# Reading a nanobody interface with a BrnT toxin

The target is a bacterial toxin of the BrnT family: MNCVWDPKKNRRNVARHGIAFEDAVKIFEGPTLEQVDERFDYGEVRVYAVGVVNGIEITVIYTDIPPGGRRIISAWRAERHEREAYWKSIR

The starting binder is a nanobody: QVQLVESGGGLVQPGGSLRLSCVASGFTFSNYWMNWFRQAPGKEREFVAGVNGPNGNTYYADSVKGRFTVSRDDAKNTVYLQMNSLKPEDTGVYYCKRVDIFSGEALWGQGTQVTVSS

Backbone model:
Amino acid sequence: MNCVWDPKKNRRNVARHGIAFEDAVKIFEGPTLEQVDERFDYGEVRVYAVGVVNGIEITVIYTDIPPGGRRIISAWRAERHEREAYWKSIR
Amino acid sequence: QVQLVESGGGLVQPGGSLRLSCVASGFTFSNYWMNWFRQAPGKEREFVAGVNGPNGNTYYADSVKGRFTVSRDDAKNTVYLQMNSLKPEDTGVYYCKRVDIFSGEALWGQGTQVTVSS
Repeated sequence: MNCVWDPKKNRRNVARHGIAFEDAVKIFEGPTLEQVDERFDYGEVRVYAVGVVNGIEITVIYTDIPPGGRRIISAWRAERHEREAYWKSIR
Repeated sequence: QVQLVESGGGLVQPGGSLRLSCVASGFTFSNYWMNWFRQAPGKEREFVAGVNGPNGNTYYADSVKGRFTVSRDDAKNTVYLQMNSLKPEDTGVYYCKRVDIFSGEALWGQGTQVTVSS
């Protein structure tokens, strides 16, 4: 699974959230809770994915890039409601 | 109205098979992870299997790996649970569940009874 991103967005994400996209995409190596975000029309399909890297719950926002790729848009340490949703889905 | 309706439960002998269905309505089914849970008498509900909508990936409780297969048909708004090599400890009410990441709320179906007994 190929993940790509804009280096400028990655640097901004580090400044804002303390998380590099290189680390965040490791959530896809394990179980993820994913949901298409229908709350707003972004002009593209945006997916929220919650997973775990080294014991830390991380939320990643991405859009699909056919064929088989993901463009990473944002990532942050999962908020309480996102962590709760993740663990509700598998516990 | 948003709802989940399970079907396909029944009485089966150990070693047998059943296929459960859960039909969803009132929301965009393909956007959501769909889950199966079960509840044995006197026990809490426990996770069985789940399938993601966006990527189609599947996840299983250790107790059912290799015996159960979860799948989905987005055109029919349906998630399935194929249960093979059934054991008495698989007995319980099986529920379909959707969790919404943004609200944190869970939607449950009414359940379908599975009984594995000689």

The site spans a target strand, L33 to V36, its flanking loops, neighboring strand residues such as Y48, and a helical stretch from H81 to I90. Residues are numbered sequentially along each chain, not by an antibody convention. Every structure and binding effect here is a computed estimate, and none has been measured.

Each design is compared with the baseline, the best design so far.

## 1. G104A

Binder G104, in CDR3, hydrogen-bonds through its backbone to target K88. What do you predict G104A does to complex formation?

Result: Complex formation is predicted to be favored. Alanine keeps the bond and packs against target H81, so its methyl group probably fills a small gap. G104A joins the baseline.

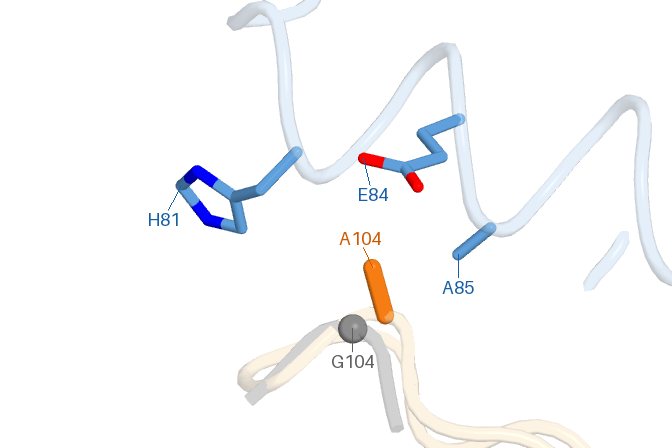
G104A near target H81, E84 and A85, with the old side chain gray, the new one orange and target residues blue. Here and below, any dashes link polar atoms that lie close in one sampled model; the text goes by what most predictions agree on, which may be fewer bonds.

## 2. N31R

In CDR1, N31 pairs backbone to backbone with target V36, hydrogen-bonds to E38 and packs on both. What is N31R likely to do to binding?

Result: Likely diminish it. Arginine lies against target V36 and V47 and forms a salt bridge with D64, but the original hydrogen bonds disappear, as do CDR2's bonds to target E34. The new charge pair apparently cannot repay those losses.

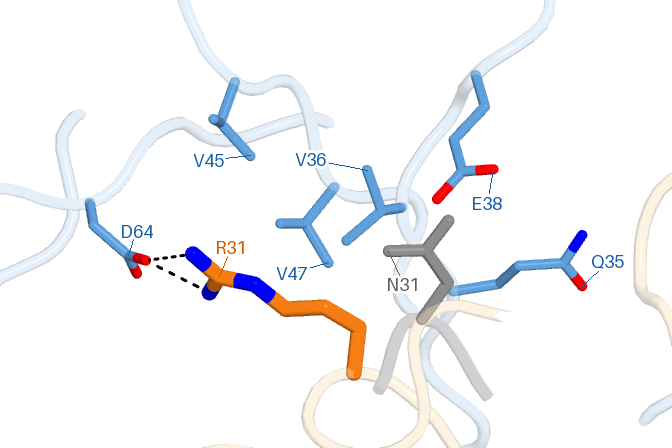
N31R with target V36, E38, V47 and D64.

## 3. A104V

The baseline's A104 touches target H81 and bonds to K88. How should A104V rank against the baseline?

Result: Far below it in predicted binding. Valine finds no stable contact, and binder V99 loses target A85 and K88. A branched side chain seems too bulky to sit against this helix.

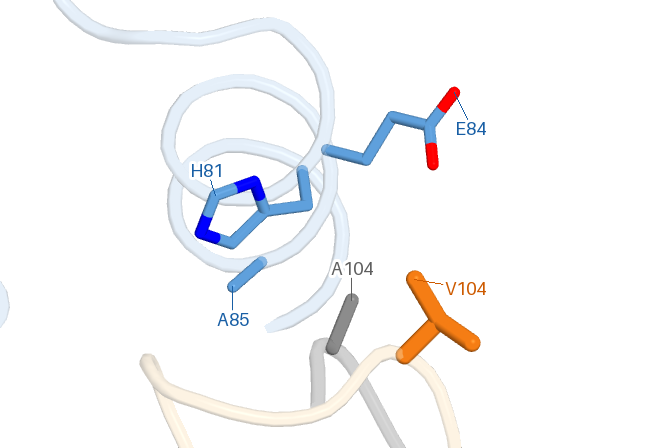
A104V beside target H81, E84 and A85.

## 4. D100S

In CDR3, D100 hydrogen-bonds to target Q35. Would D100S be a step backward?

Result: Yes, predicted binding worsens sharply. No reliable bound arrangement emerges, leaving no contacts to interpret. Serine can hydrogen-bond, but may lack the reach or charge needed here.

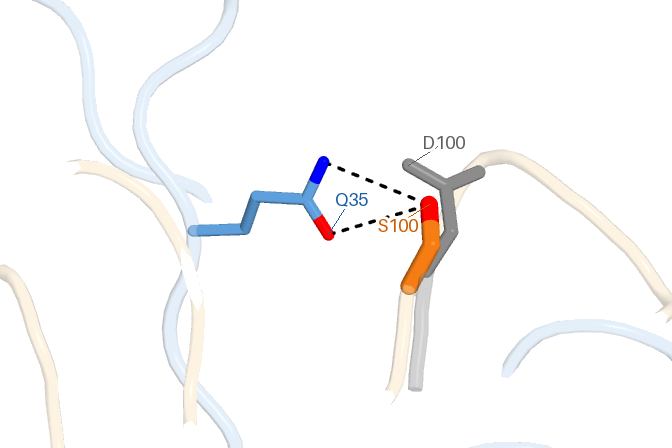
D100S and target Q35.

## 5. D100Y

D100Y replaces that same partner of target Q35 with an aromatic residue. Is the effect on affinity enhancing, neutral or detrimental?

Result: Strongly detrimental, by prediction. Tyrosine rests against Q35 without the hydrogen bond, and binder I101 loses touch with target E34. Packing seems a poor substitute for aspartate's polar interaction.

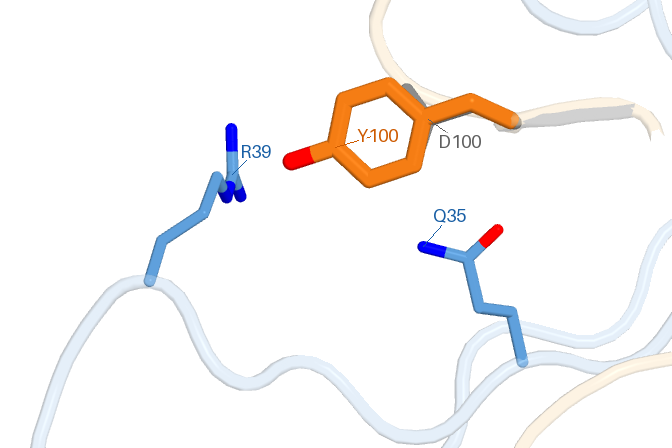
D100Y with target Q35 and R39.

## 6. N55Y

In CDR2, N55 hydrogen-bonds to target E34. Does N55Y raise binding?

Result: It doesn't; predicted binding is about flat. Tyrosine bonds to target D64 and the G69 backbone and packs on G68. Meanwhile binder N52 loses its bond to the E34 backbone, and P54 comes away from target E34 and V47. Gains and losses may cancel, and the baseline keeps N55.

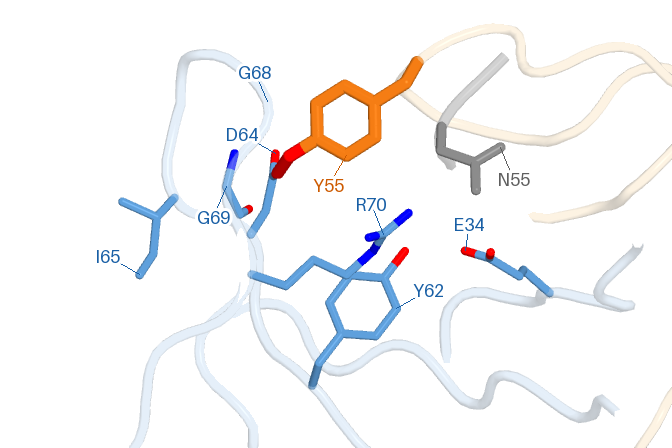
N55Y among target E34, D64, G68 and G69.

## 7. D100W

D100W puts the largest side chain where aspartate bonds to target Q35. What happens to complex formation?

Result: It is predicted to be heavily disfavored. The model cannot place this binder with confidence. Crowding is possible, but small serine also fares badly, so the loss of aspartate itself is the likelier common cause.

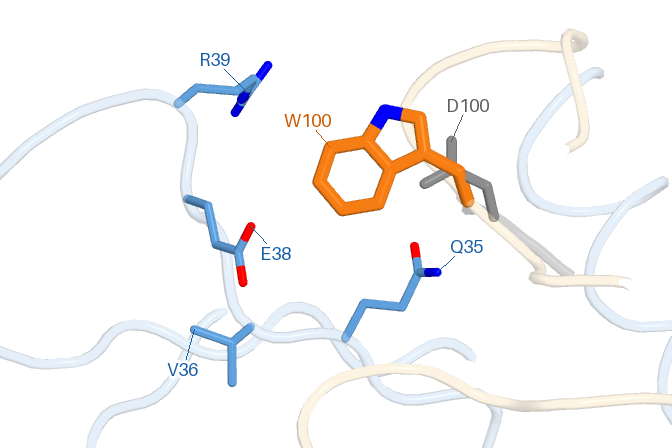
D100W near target Q35, V36, E38 and R39.

## 8. N55T

N55T offers a shorter polar side chain in place of the asparagine bonded to target E34. What is it likely to do to binding?

Result: Likely next to nothing. Threonine only grazes target E34, Y62 and R70. With tyrosine also tolerated, this hydrogen bond looks dispensable. The baseline stands.

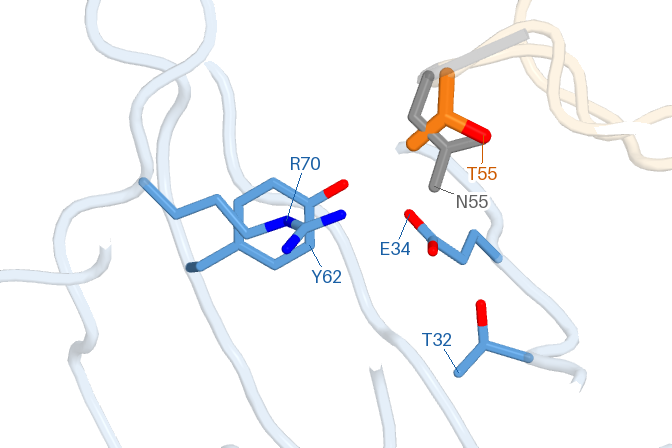
N55T with target E34, Y62 and R70.

## 9. V99Y

In the baseline's CDR3, V99 nestles against target A85, K88 and S89. Where should V99Y rank?

Result: Far below the baseline in modelled binding. Of those partners, tyrosine retains just A85. Binder A104 also loses its bond to target K88, and I101 its contact with E34, suggesting that the large ring displaces the loop.

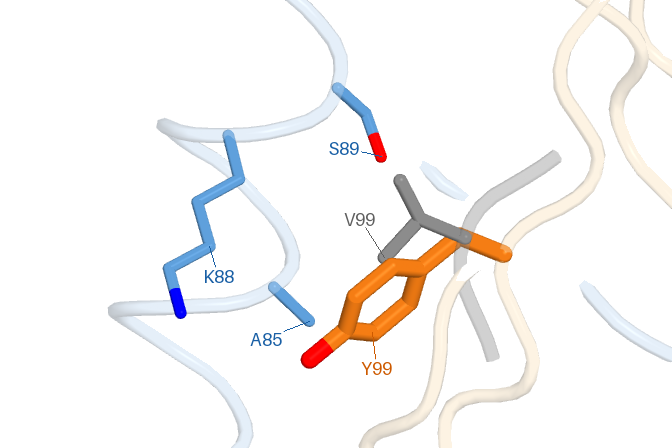
V99Y against target A85, K88 and S89.

## 10. I101F

Binder I101, also in CDR3, packs among target L33, E34, Q35 and Y48, and its backbone bonds to Q35. Would I101F set the binder back?

Result: Yes, a long way in predicted binding. No trustworthy docking emerges, so contacts cannot explain the drop. Phenylalanine is still hydrophobic, but its flat ring may not fit the space that isoleucine occupies.

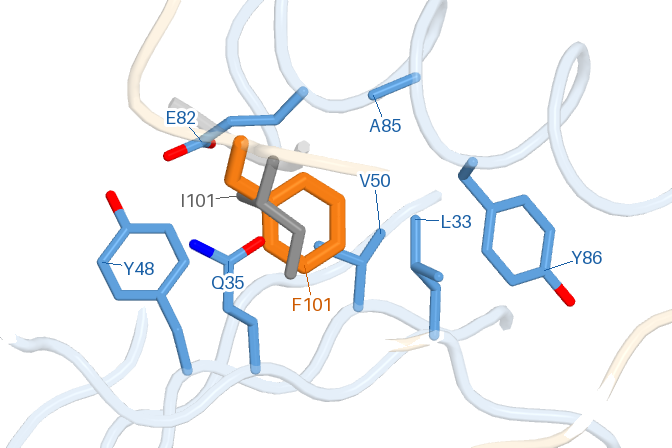
I101F amid target L33, Q35, Y48 and V50.

## 11. D100I

D100I swaps the aspartate bonded to target Q35 for a branched hydrocarbon. How would you classify its effect on affinity?

Result: Severely detrimental, as computed. Again the binding geometry is uncertain. Small, aromatic and aliphatic replacements all fall far short, which points to a need for the carboxylate, whether for bonding to Q35 or for shaping the loop.

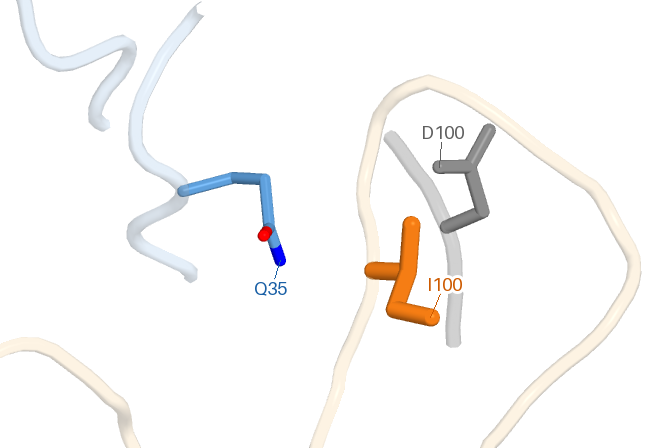
D100I beside target Q35.

## 12. Y59N

In CDR2, Y59 lies against target P31. Would you say Y59N raises binding?

Result: It doesn't; it greatly lowers predicted binding. Asparagine still touches P31, so the contacts alone do not account for this. Aromatic rings stack well on proline, and a small amide may cover it less effectively.

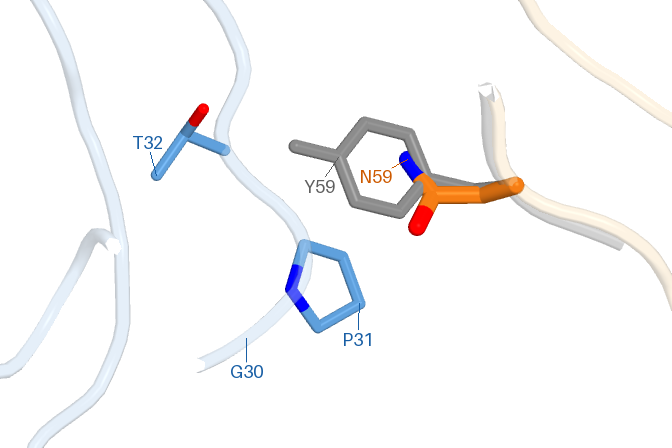
Y59N with target G30, P31 and T32.

## 13. A104E

A104E brings length and negative charge to the position that meets target H81 and K88. What is your forecast for complex formation?

Result: It is predicted to be strongly disfavored. Glutamate gives up alanine's contacts and sits near the like charge of target E84. As with valine, binder V99 loses target A85 and K88, so excess size is probably the shared problem, with repulsion adding to it.

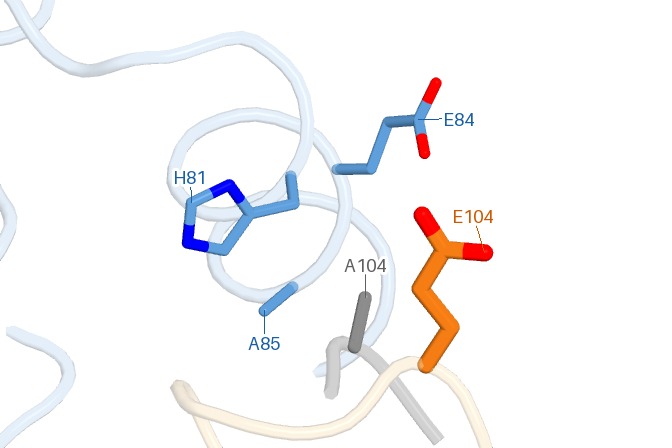
A104E near target H81, E84 and A85.

## 14. W33F

Binder W33, in CDR1, packs against target T32, L33 and I90. What is W33F likely to do to binding?

Result: Likely enhance it. Phenylalanine keeps target L33, releases T32 and I90, and picks up S89, which binder F37 no longer touches. The smaller ring may settle more comfortably between strand and helix, though the contacts do not establish why. W33F joins G104A in the baseline.

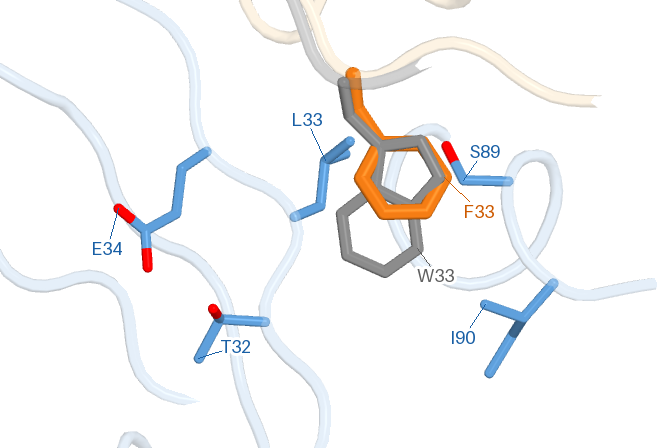
W33F among target T32, L33, S89 and I90.

## 15. I101R

Binder I101 now touches target V50 as well as L33, E34, Q35 and Y48, with its backbone bond to Q35 intact. How should I101R rank against the new baseline?

Result: Far below it for predicted binding. Arginine keeps Q35 and Y48 and forms a salt bridge with target E82, but gives up L33, E34 and V50. Binder T28 also loses its bond to target E38. Taken with phenylalanine, this suggests a pocket that selects for a compact, nonpolar shape.

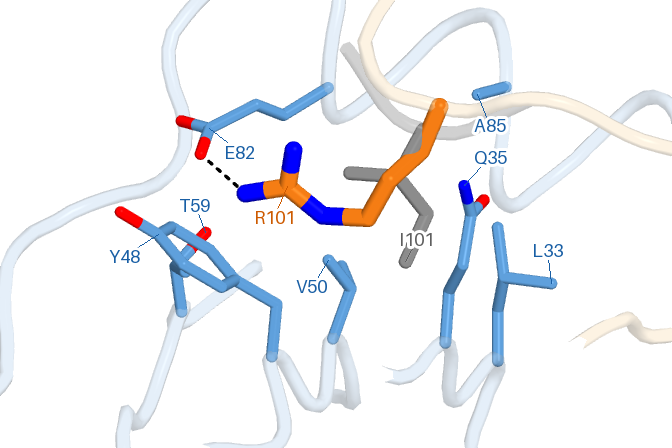
I101R with target L33, Q35, Y48, V50 and E82.

## 16. F102R

In CDR3, F102 rests against target Q35, D37, R39 and Y48. Would F102R be a step backward?

Result: Yes, binding is predicted to worsen. Arginine keeps R39 and Y48 and gains a backbone bond to target H81, but loses Q35 and D37, while binder I101 slips off Y48. Its positive charge also lies close to that of R39, which probably makes a neutral ring the better neighbor.

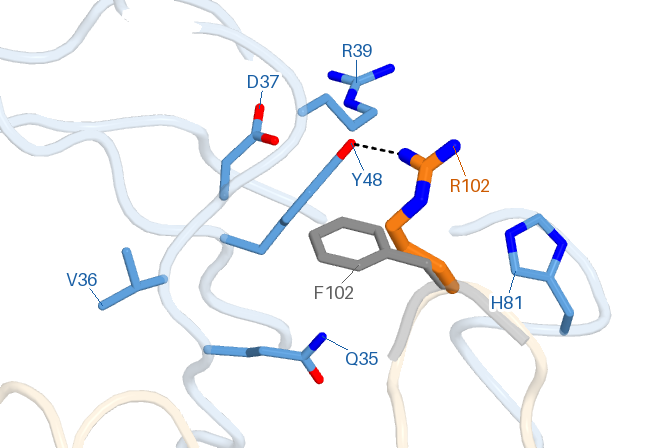
F102R with target Q35, D37, R39, Y48 and H81.

## What this target wants

The best design overall is W33F/G104A: QVQLVESGGGLVQPGGSLRLSCVASGFTFSNYFMNWFRQAPGKEREFVAGVNGPNGNTYYADSVKGRFTVSRDDAKNTVYLQMNSLKPEDTGVYYCKRVDIFSAEALWGQGTQVTVSS

Its predicted binding is far better than that of the starting nanobody, and its interface is modelled with confidence.

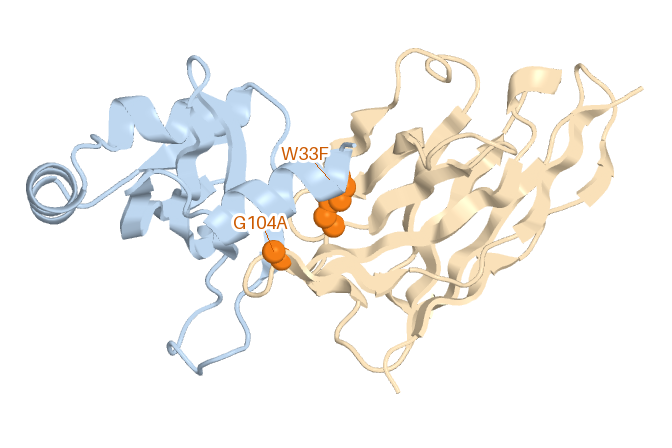
The whole final complex, with the target pale blue, the binder pale orange and the side chains changed by W33F/G104A as orange spheres.

The predictions favor a closely fitted CDR3 linking the target's strand and helix. That means compact valine at binder position 99 against target A85 and K88, aspartate at 100 for Q35, isoleucine at 101 among L33, Y48 and V50, and a neutral aromatic ring at 102 beside R39. At 104, alanine appears to supply just enough side chain to reach target H81.

Outside CDR3, they favor asparagine at 31 for its hydrogen bonds to target V36 and E38, phenylalanine over tryptophan at 33, and tyrosine at 59 against target P31. Position 55 tolerates both replacements tried, with no clear gain.

The predictions argue against extra bulk at 99, 101 and 104, against removing the carboxylate at 100, and against placing like charges beside target R39 or E84. They also discourage trading existing hydrogen bonds or snug packing for a salt bridge: arginine finds an acidic partner from both 31 and 101, yet computed binding falls each time.